Interviewer: The binder covers a patch of XisI protein formed by two helical stretches and their neighbouring loops, with aromatic and charged side chains side by side. The target sequence is: MRLRLQILERVLCECARFYADPQKYQTVTVFDREGGHYLLLEQGWDGFKRIRRTWVHVDLLEDKFWIQQDETQDGIAVELMAAGVPKERIVLAFQHPSRRQYGEFAAA

The starting design, a helical minibinder of 81 residues, is: PSIAEMSEMVRDAGEARYHKLSKDDQSRVRKRYREYEALVREGNLEEVPRLLEGMTPEAATALTLLMIAAALERLAEALAQ

This is the structural model for those sequences.
């Protein structure tokens, strides 16, 4: 019996499908449900340069989505809102806390 | 093949076509796919054909395959319940 994926896991799997070019890079998903850590990793080569980096990192903490890193063109916050997540449940964690109060997302 | 396996095969084909598109067409496909997801949640399936308007044939094909794969996945989930 398959369990339903969380909304965050579905969003990240869709992002991996759209942003990972399988001819250049391999995308690996790491879903730590117990700790609430969700990552998309990118591995590969750009010419002779080794690429090995986290390009999306979202924490699910205290009923909110903390976007720690987001290198998608359209933005993970946009994807989460399109999937039905209210903006009050989204934190742009890559911004310094003092600067979050000027945006439309949660400060904490 | 099972419905779930057919969904995976169609998704692979759609993704392969999507990745060959220009960056502009890729961005349009992503935007239209998000609109498709919203229409499905709202039950407004009669509007789905409009999502193909104004697209190049290559982009429309990629989007169509991705939408079909999603529909097959939903069907497979429904049958498993």
């Amino acid at each position: 019996m398959r369990l339903r994926l969380q909304i965050l896991e579905r969003v990240l799997c869709e992002c991996a499908r759209f942003y990972a070019d399988p001819q250049k890079y391999q995308t690996v998903t790491v879903f730590d449900r117990e700790g609430g850590h969700y990552l998309l990793l990118e591995q590969g080569w750009d010419g002779f340069k080794r690429i090995r980096r986290t390009w999306v990192h979202v924490d699910l903490l205290e009923d909110k989505f903390w976007i720690q890193q987001d290198e998608t063109q359209d933005g993970i916050a946009v994807e989460l809102m399109a999937a039905g997540v209210p903006k009050e449940r989204i934190v742009l964690a890559f911004q310094h806390p003092s600067r979050r109060q000027y945006g439309e997302f949660a400060a904490a | 093949p099972s419905i779930a396996e057919m969904s995976e095969m169609v998704r692979d084909a759609g993704e392969a076509r999507y990745h060959k598109l220009s960056k502009d067409d890729q961005s349009r496909v992503r935007k239209r796919y998000r609109e498709y997801e919203a229409l499905v949640r709202e039950g407004n399936l009669e509007e789905v054909p409009r999502l193909l308007e104004g697209m190049t044939p290559e982009a429309a094909t990629a989007l169509t395959l991705l939408m079909i794969a999603a529909a097959l996945e939903r069907l497979a989930e429904a049958l498993a319940q």

What kind of evidence do we have?

Designer: Structures and outcomes alike are computed rather than measured, with each effect coming from a comparison of predicted interfaces.

Interviewer: The first round pairs Y18K with E37Q. Binder Y18 rests against target F18 and hydrogen-bonds to its backbone, while E37 sits near the target's like-charged E14. Should this variant bind worse than the start?

Designer: Yes, it is predicted to bind worse, so the start remains our working design. The variant has no reliable placement on the target, and the two mutations' effects can't be separated.

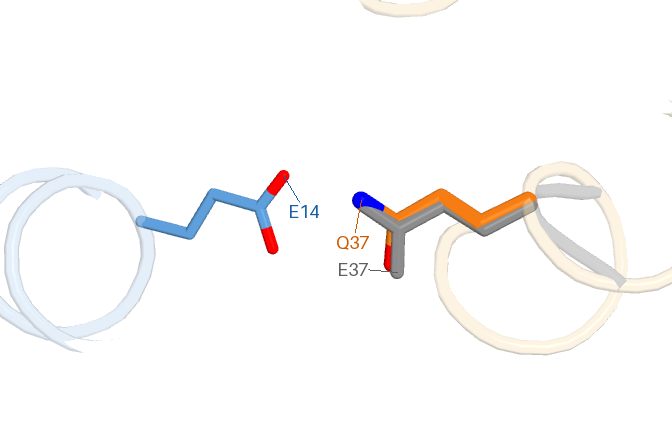
E37Q is overlaid on the earlier pose near target E14, with the old side chain gray, the new one orange and target residues blue. Only one of the repeated predictions is pictured each time, with dashes for its possible hydrogen bonds; the description keeps to bonds found in a majority of the models.

Interviewer: Would you expect Y18F alone, at that same contact with target F18, to loosen the hold?

Designer: Yes, the predicted hold loosens, and the pose is uncertain. Phenylalanine keeps the ring, which suggests that the tyrosine hydroxyl matters in this design.

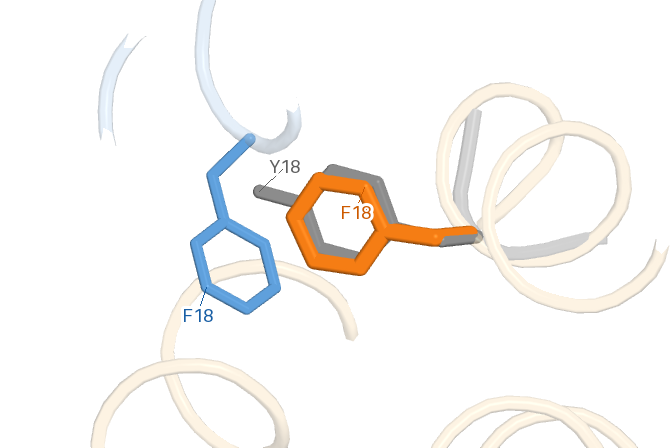
Binder Y18F is overlaid on the earlier pose beside target F18.

Interviewer: Binder R34 forms salt bridges with target D74 and E79 and lies against V78 and A82. If R34V were made together with Y18L, would binding suffer?

Designer: Yes, binding is expected to suffer. No clear pose emerges, and losing the ring, the salt bridges or both could be responsible.

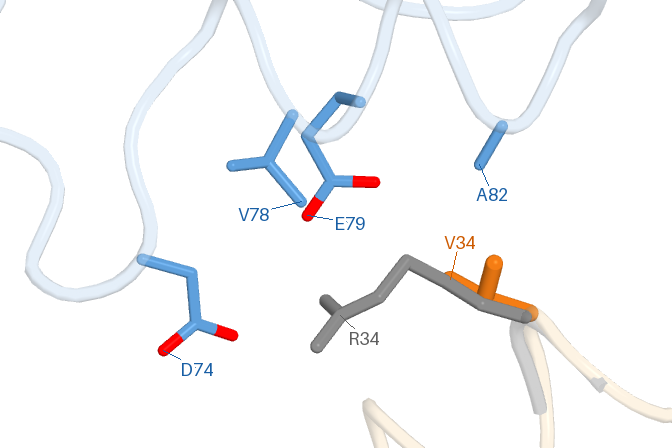
R34V is overlaid on the earlier pose near target D74, V78, E79 and A82.

Interviewer: Binder L66 also touches target F18. Does L66Q improve binding, or is it a liability?

Designer: It's a predicted liability, leaving the placement unsettled. A polar amide is probably a poorer neighbour for that ring than leucine.

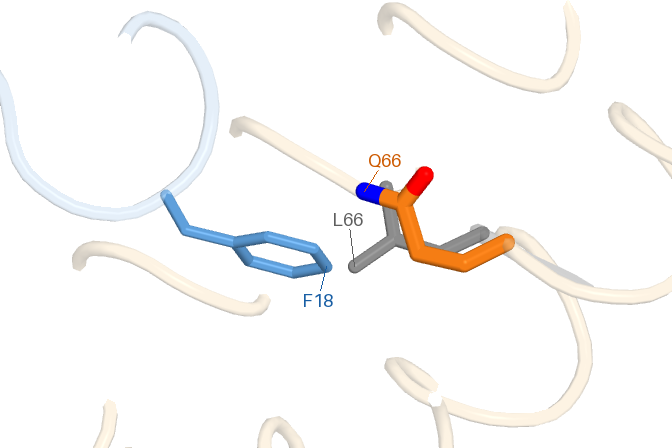
L66Q is shown beside target F18.

Interviewer: Binder R30 lies against target F18 and Y19, hydrogen-bonds to Y19 and pairs with D74. Should I worry about R30M?

Designer: Yes, binding is predicted to worsen, with no dependable pose. Methionine is long, but presumably cannot replace arginine's polar contacts.

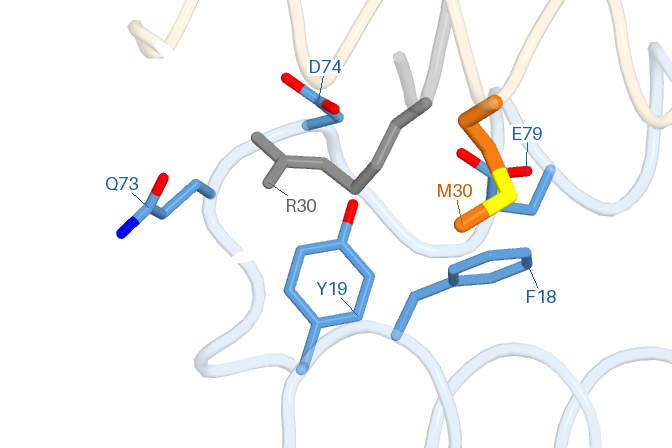
R30M is shown with target F18, Y19, Q73, D74 and E79.

Interviewer: Binder R11 touches target R17, although both are positive. Should R11A bind worse than the working design?

Designer: Yes, worse in the prediction, and its position is unclear. Arginine may contribute something that outweighs the repulsion.

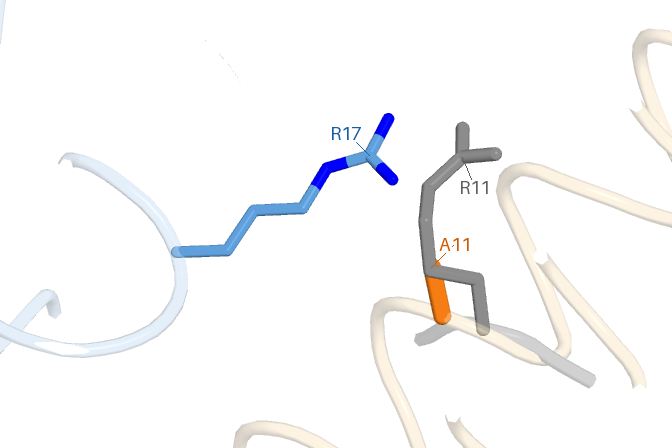
R11A is shown beside target R17.

Interviewer: Neither A38 nor E73 of the binder has a steady target contact. Would A38V with E73Q loosen the hold?

Designer: No, the modelled hold tightens greatly, and both enter the working design. V38 now meets target A82, and binder E8 and D12 gain salt bridges to target R17. Binder Q73 still has no steady contact. Valine may fill a small gap, but neither mutation is tested alone.

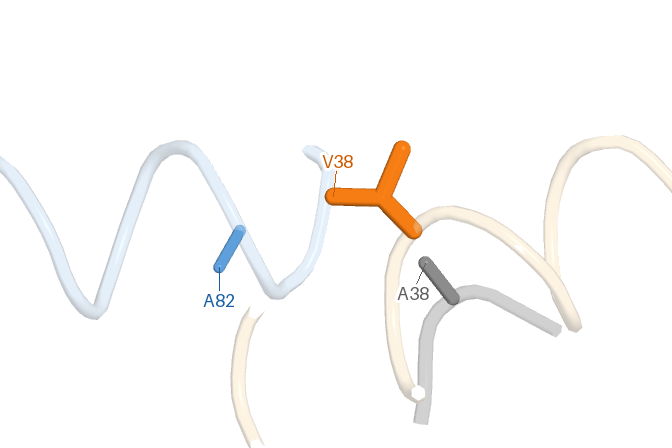
A38V is shown beside target A82.

Interviewer: Binder E15 lies against target R17 and forms a salt bridge with it. Would binding suffer with E15D?

Designer: No, predicted binding improves greatly, so D15 is carried forward. It still touches R17, but its salt bridge disappears, as do those from E8 and D12, while binder E37 gains one to target R10. The shorter side chain may let the binder settle differently, though these contacts don't explain so large a gain.

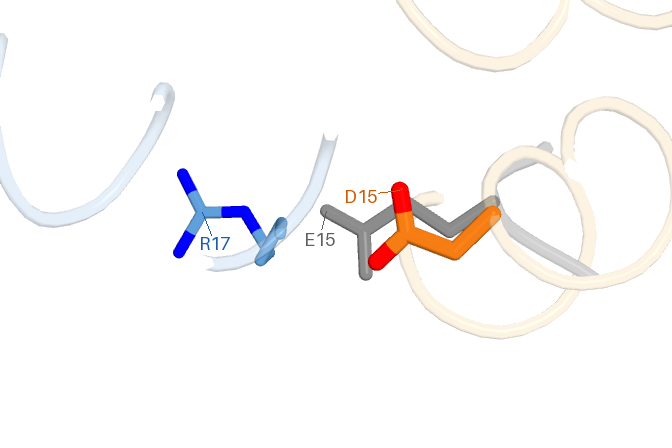
E15D is shown beside target R17.

Interviewer: Binder H19 hydrogen-bonds to the backbone of target R17 and touches A20, while binder Y33 leans on target F18. Is H19N with Y33T an improvement or a liability?

Designer: A large predicted liability, with no trustworthy pose. Removing two rings may uncover the area around target F18, but either mutation could dominate.

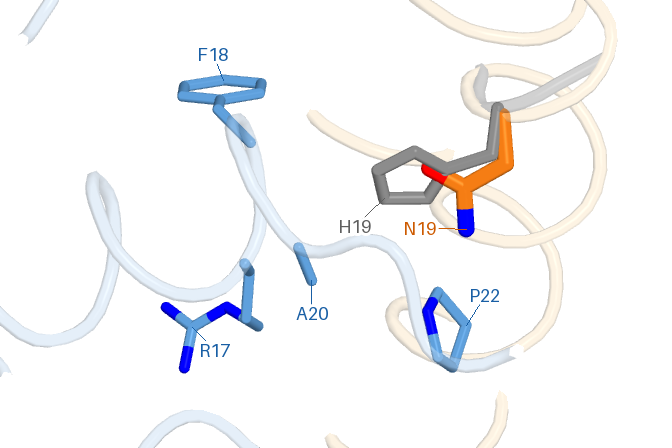
H19N is overlaid on the earlier pose near target R17, F18, A20 and P22.

Interviewer: Binder R74 has no lasting contact with the target. Should I worry that R74D might wreck binding?

Designer: Yes, binding is predicted to worsen sharply, and the placement becomes uncertain. Direct contacts don't explain it. Aspartate might destabilise the binder's fourth helix or upset its charge balance.

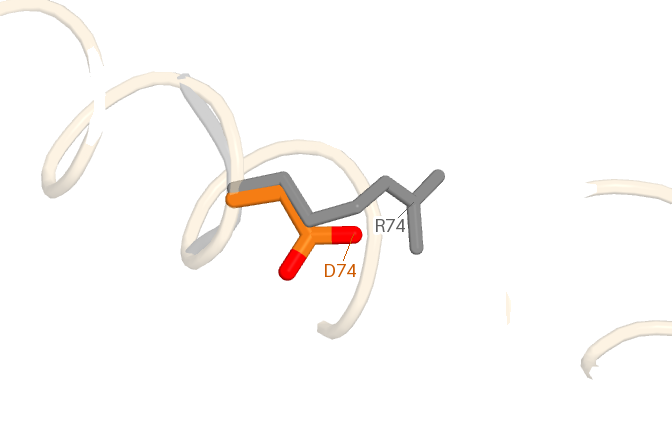
Binder R74D is overlaid on the earlier pose, with no target residue close enough to draw.

Interviewer: Binder R11 still sits against the target's positive R17. Should R11E bind worse than the working design?

Designer: Yes, far worse by prediction. Yet the glutamate keeps touching R17 and forms salt bridges with target R2 and R17, so the contacts don't account for the loss. Since alanine also loses, arginine's reach or positive charge may be useful here.

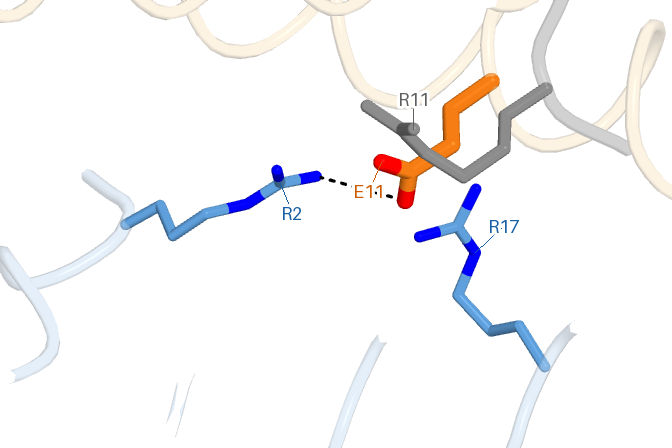
R11E is shown with target R2 and R17.

Interviewer: Binder R41 hydrogen-bonds to the backbone of target A82 and rests on A83 and G84. Would R41Y loosen the hold?

Designer: Yes, the computed hold loosens greatly, with no settled pose. A rigid tyrosine probably cannot reach the backbone at this helix end as arginine does.

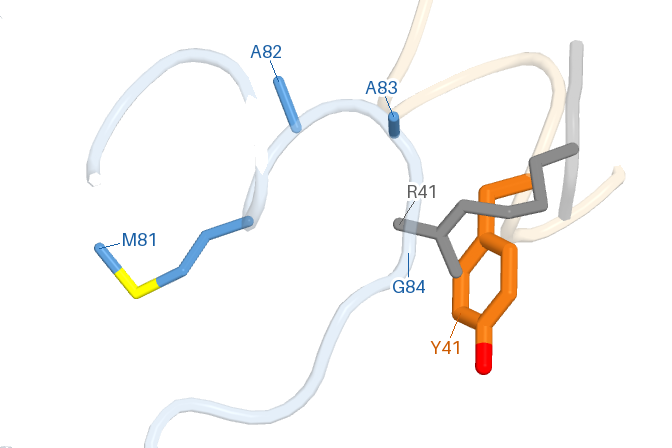
R41Y is shown with target M81, A82, A83 and G84.

Interviewer: Binder R30 now hydrogen-bonds to target Q73, besides contacting F18, Y19 and D74. If R30K were made, would binding suffer?

Designer: Yes, predicted binding suffers badly, and no reliable arrangement appears. Lysine keeps the charge, so arginine's flat tip, able to make several hydrogen bonds, seems important.

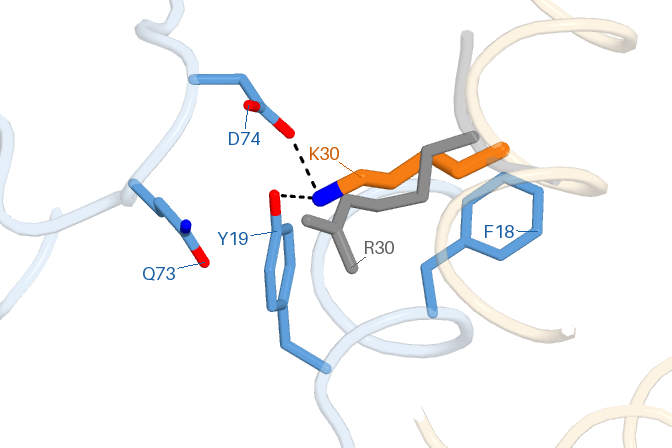
R30K is shown with target F18, Y19, Q73 and D74.

Interviewer: Back at the binder leucine against target F18, does L66N help or hurt?

Designer: It hurts predicted binding. Asparagine only grazes F18. Binder D12 regains its bridge to target R17, but R30 loses its bond to target Q73, and R41 leaves target A83. As with glutamine, poorer nonpolar packing is the likely cost.

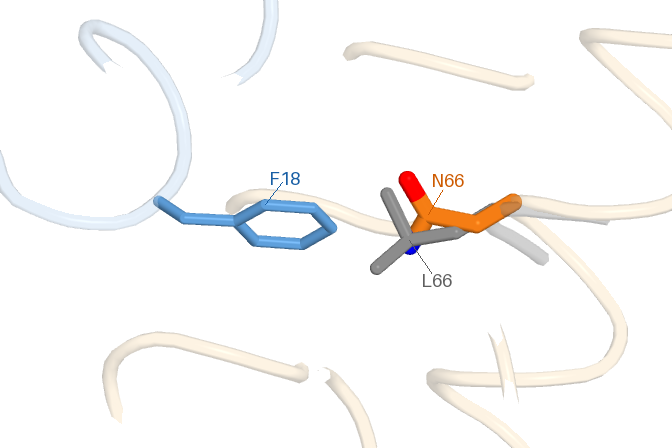
L66N is shown beside target F18.

Interviewer: R30L replaces the arginine linking target F18, Y19, Q73 and D74. Should I be worried?

Designer: Yes, binding is predicted to be far weaker, and the pose is unresolved. Taken with methionine and lysine, this suggests that neither nonpolar bulk nor charge alone is enough.

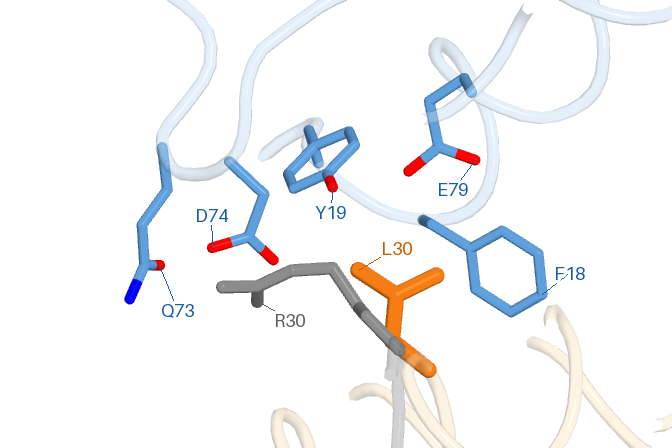
R30L is shown with target F18, Y19, Q73, D74 and E79.

Interviewer: Binder R34 still bridges target D74 and E79 and lies over V78 and A82. Should R34H bind worse than the working design?

Designer: Yes, it is expected to bind worse. Histidine touches E79 and A82 but makes neither salt bridge, probably because it is shorter and mostly uncharged.

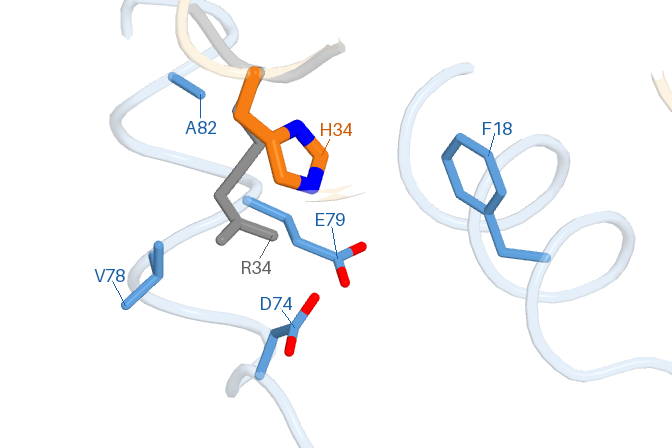
R34H is shown with target F18, D74, V78, E79 and A82.

Interviewer: Binder E37 pairs with target R10 but sits near the target's acidic E14 and E79. Would you expect E37L to loosen the hold?

Designer: No, the predicted hold tightens, and L37 joins the working design. It only brushes target E14 and A82. Binder E8 and D12 regain bridges to target R17, and R11 gains one to target E14, while Y18 loses its backbone hydrogen bond and R41 its contact with target A83. Removing an acid from between two acids probably matters more than leucine's own packing.

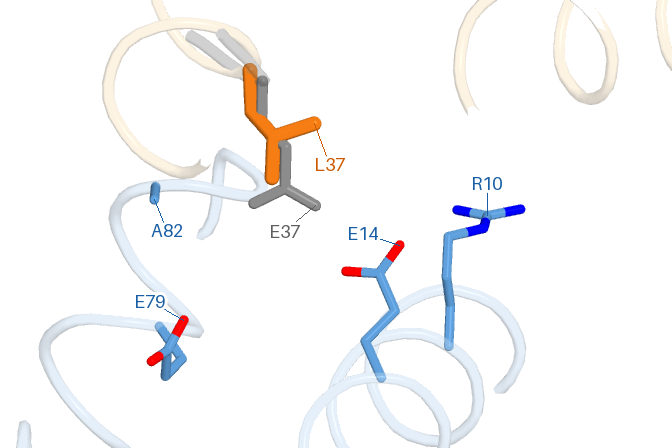
E37L is shown with target R10, E14, E79 and A82.

Interviewer: Which design is best overall?

Designer: The one carrying E15D, E37L, A38V and E73Q, which has a confidently modelled interface and is predicted to bind far better than the start: PSIAEMSEMVRDAGDARYHKLSKDDQSRVRKRYREYLVLVREGNLEEVPRLLEGMTPEAATALTLLMIAAALQRLAEALAQ

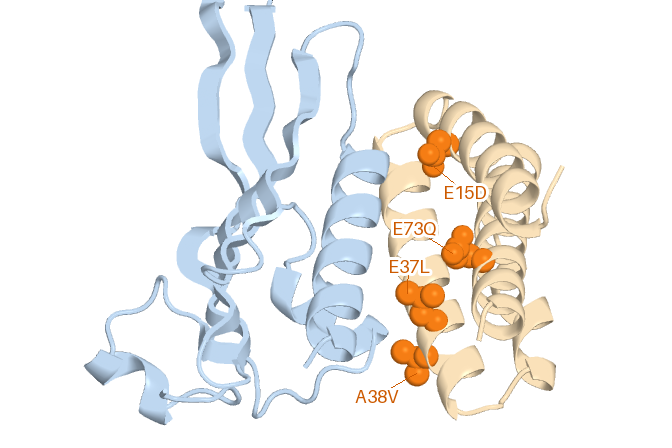
The final complex shows the target in pale blue and the binder in pale orange, with side chains that differ from the start as orange spheres.

Interviewer: So what does this target want from a binder?

Designer: The predictions favor surrounding target F18 with rings and nonpolar side chains, here binder Y18, H19, Y33 and L66, although H19 and Y33 are only changed together. They favor three arginines on the binder's second helix: R30 for target Y19, Q73 and D74, R34 for target D74 and E79, and R41 for the backbone of target A82.

Facing target R17, they favor the short acid D15, with E8 and D12 adding salt bridges and R11 retained. Uncharged leucine suits binder position 37, and valine fits at 38, though its benefit is seen only alongside E73Q.

They argue against amides at binder position 66, phenylalanine at 18, replacing those three arginines, and reversing the charge at 11 or 74, even where the swap offers new salt bridges or seems to touch nothing.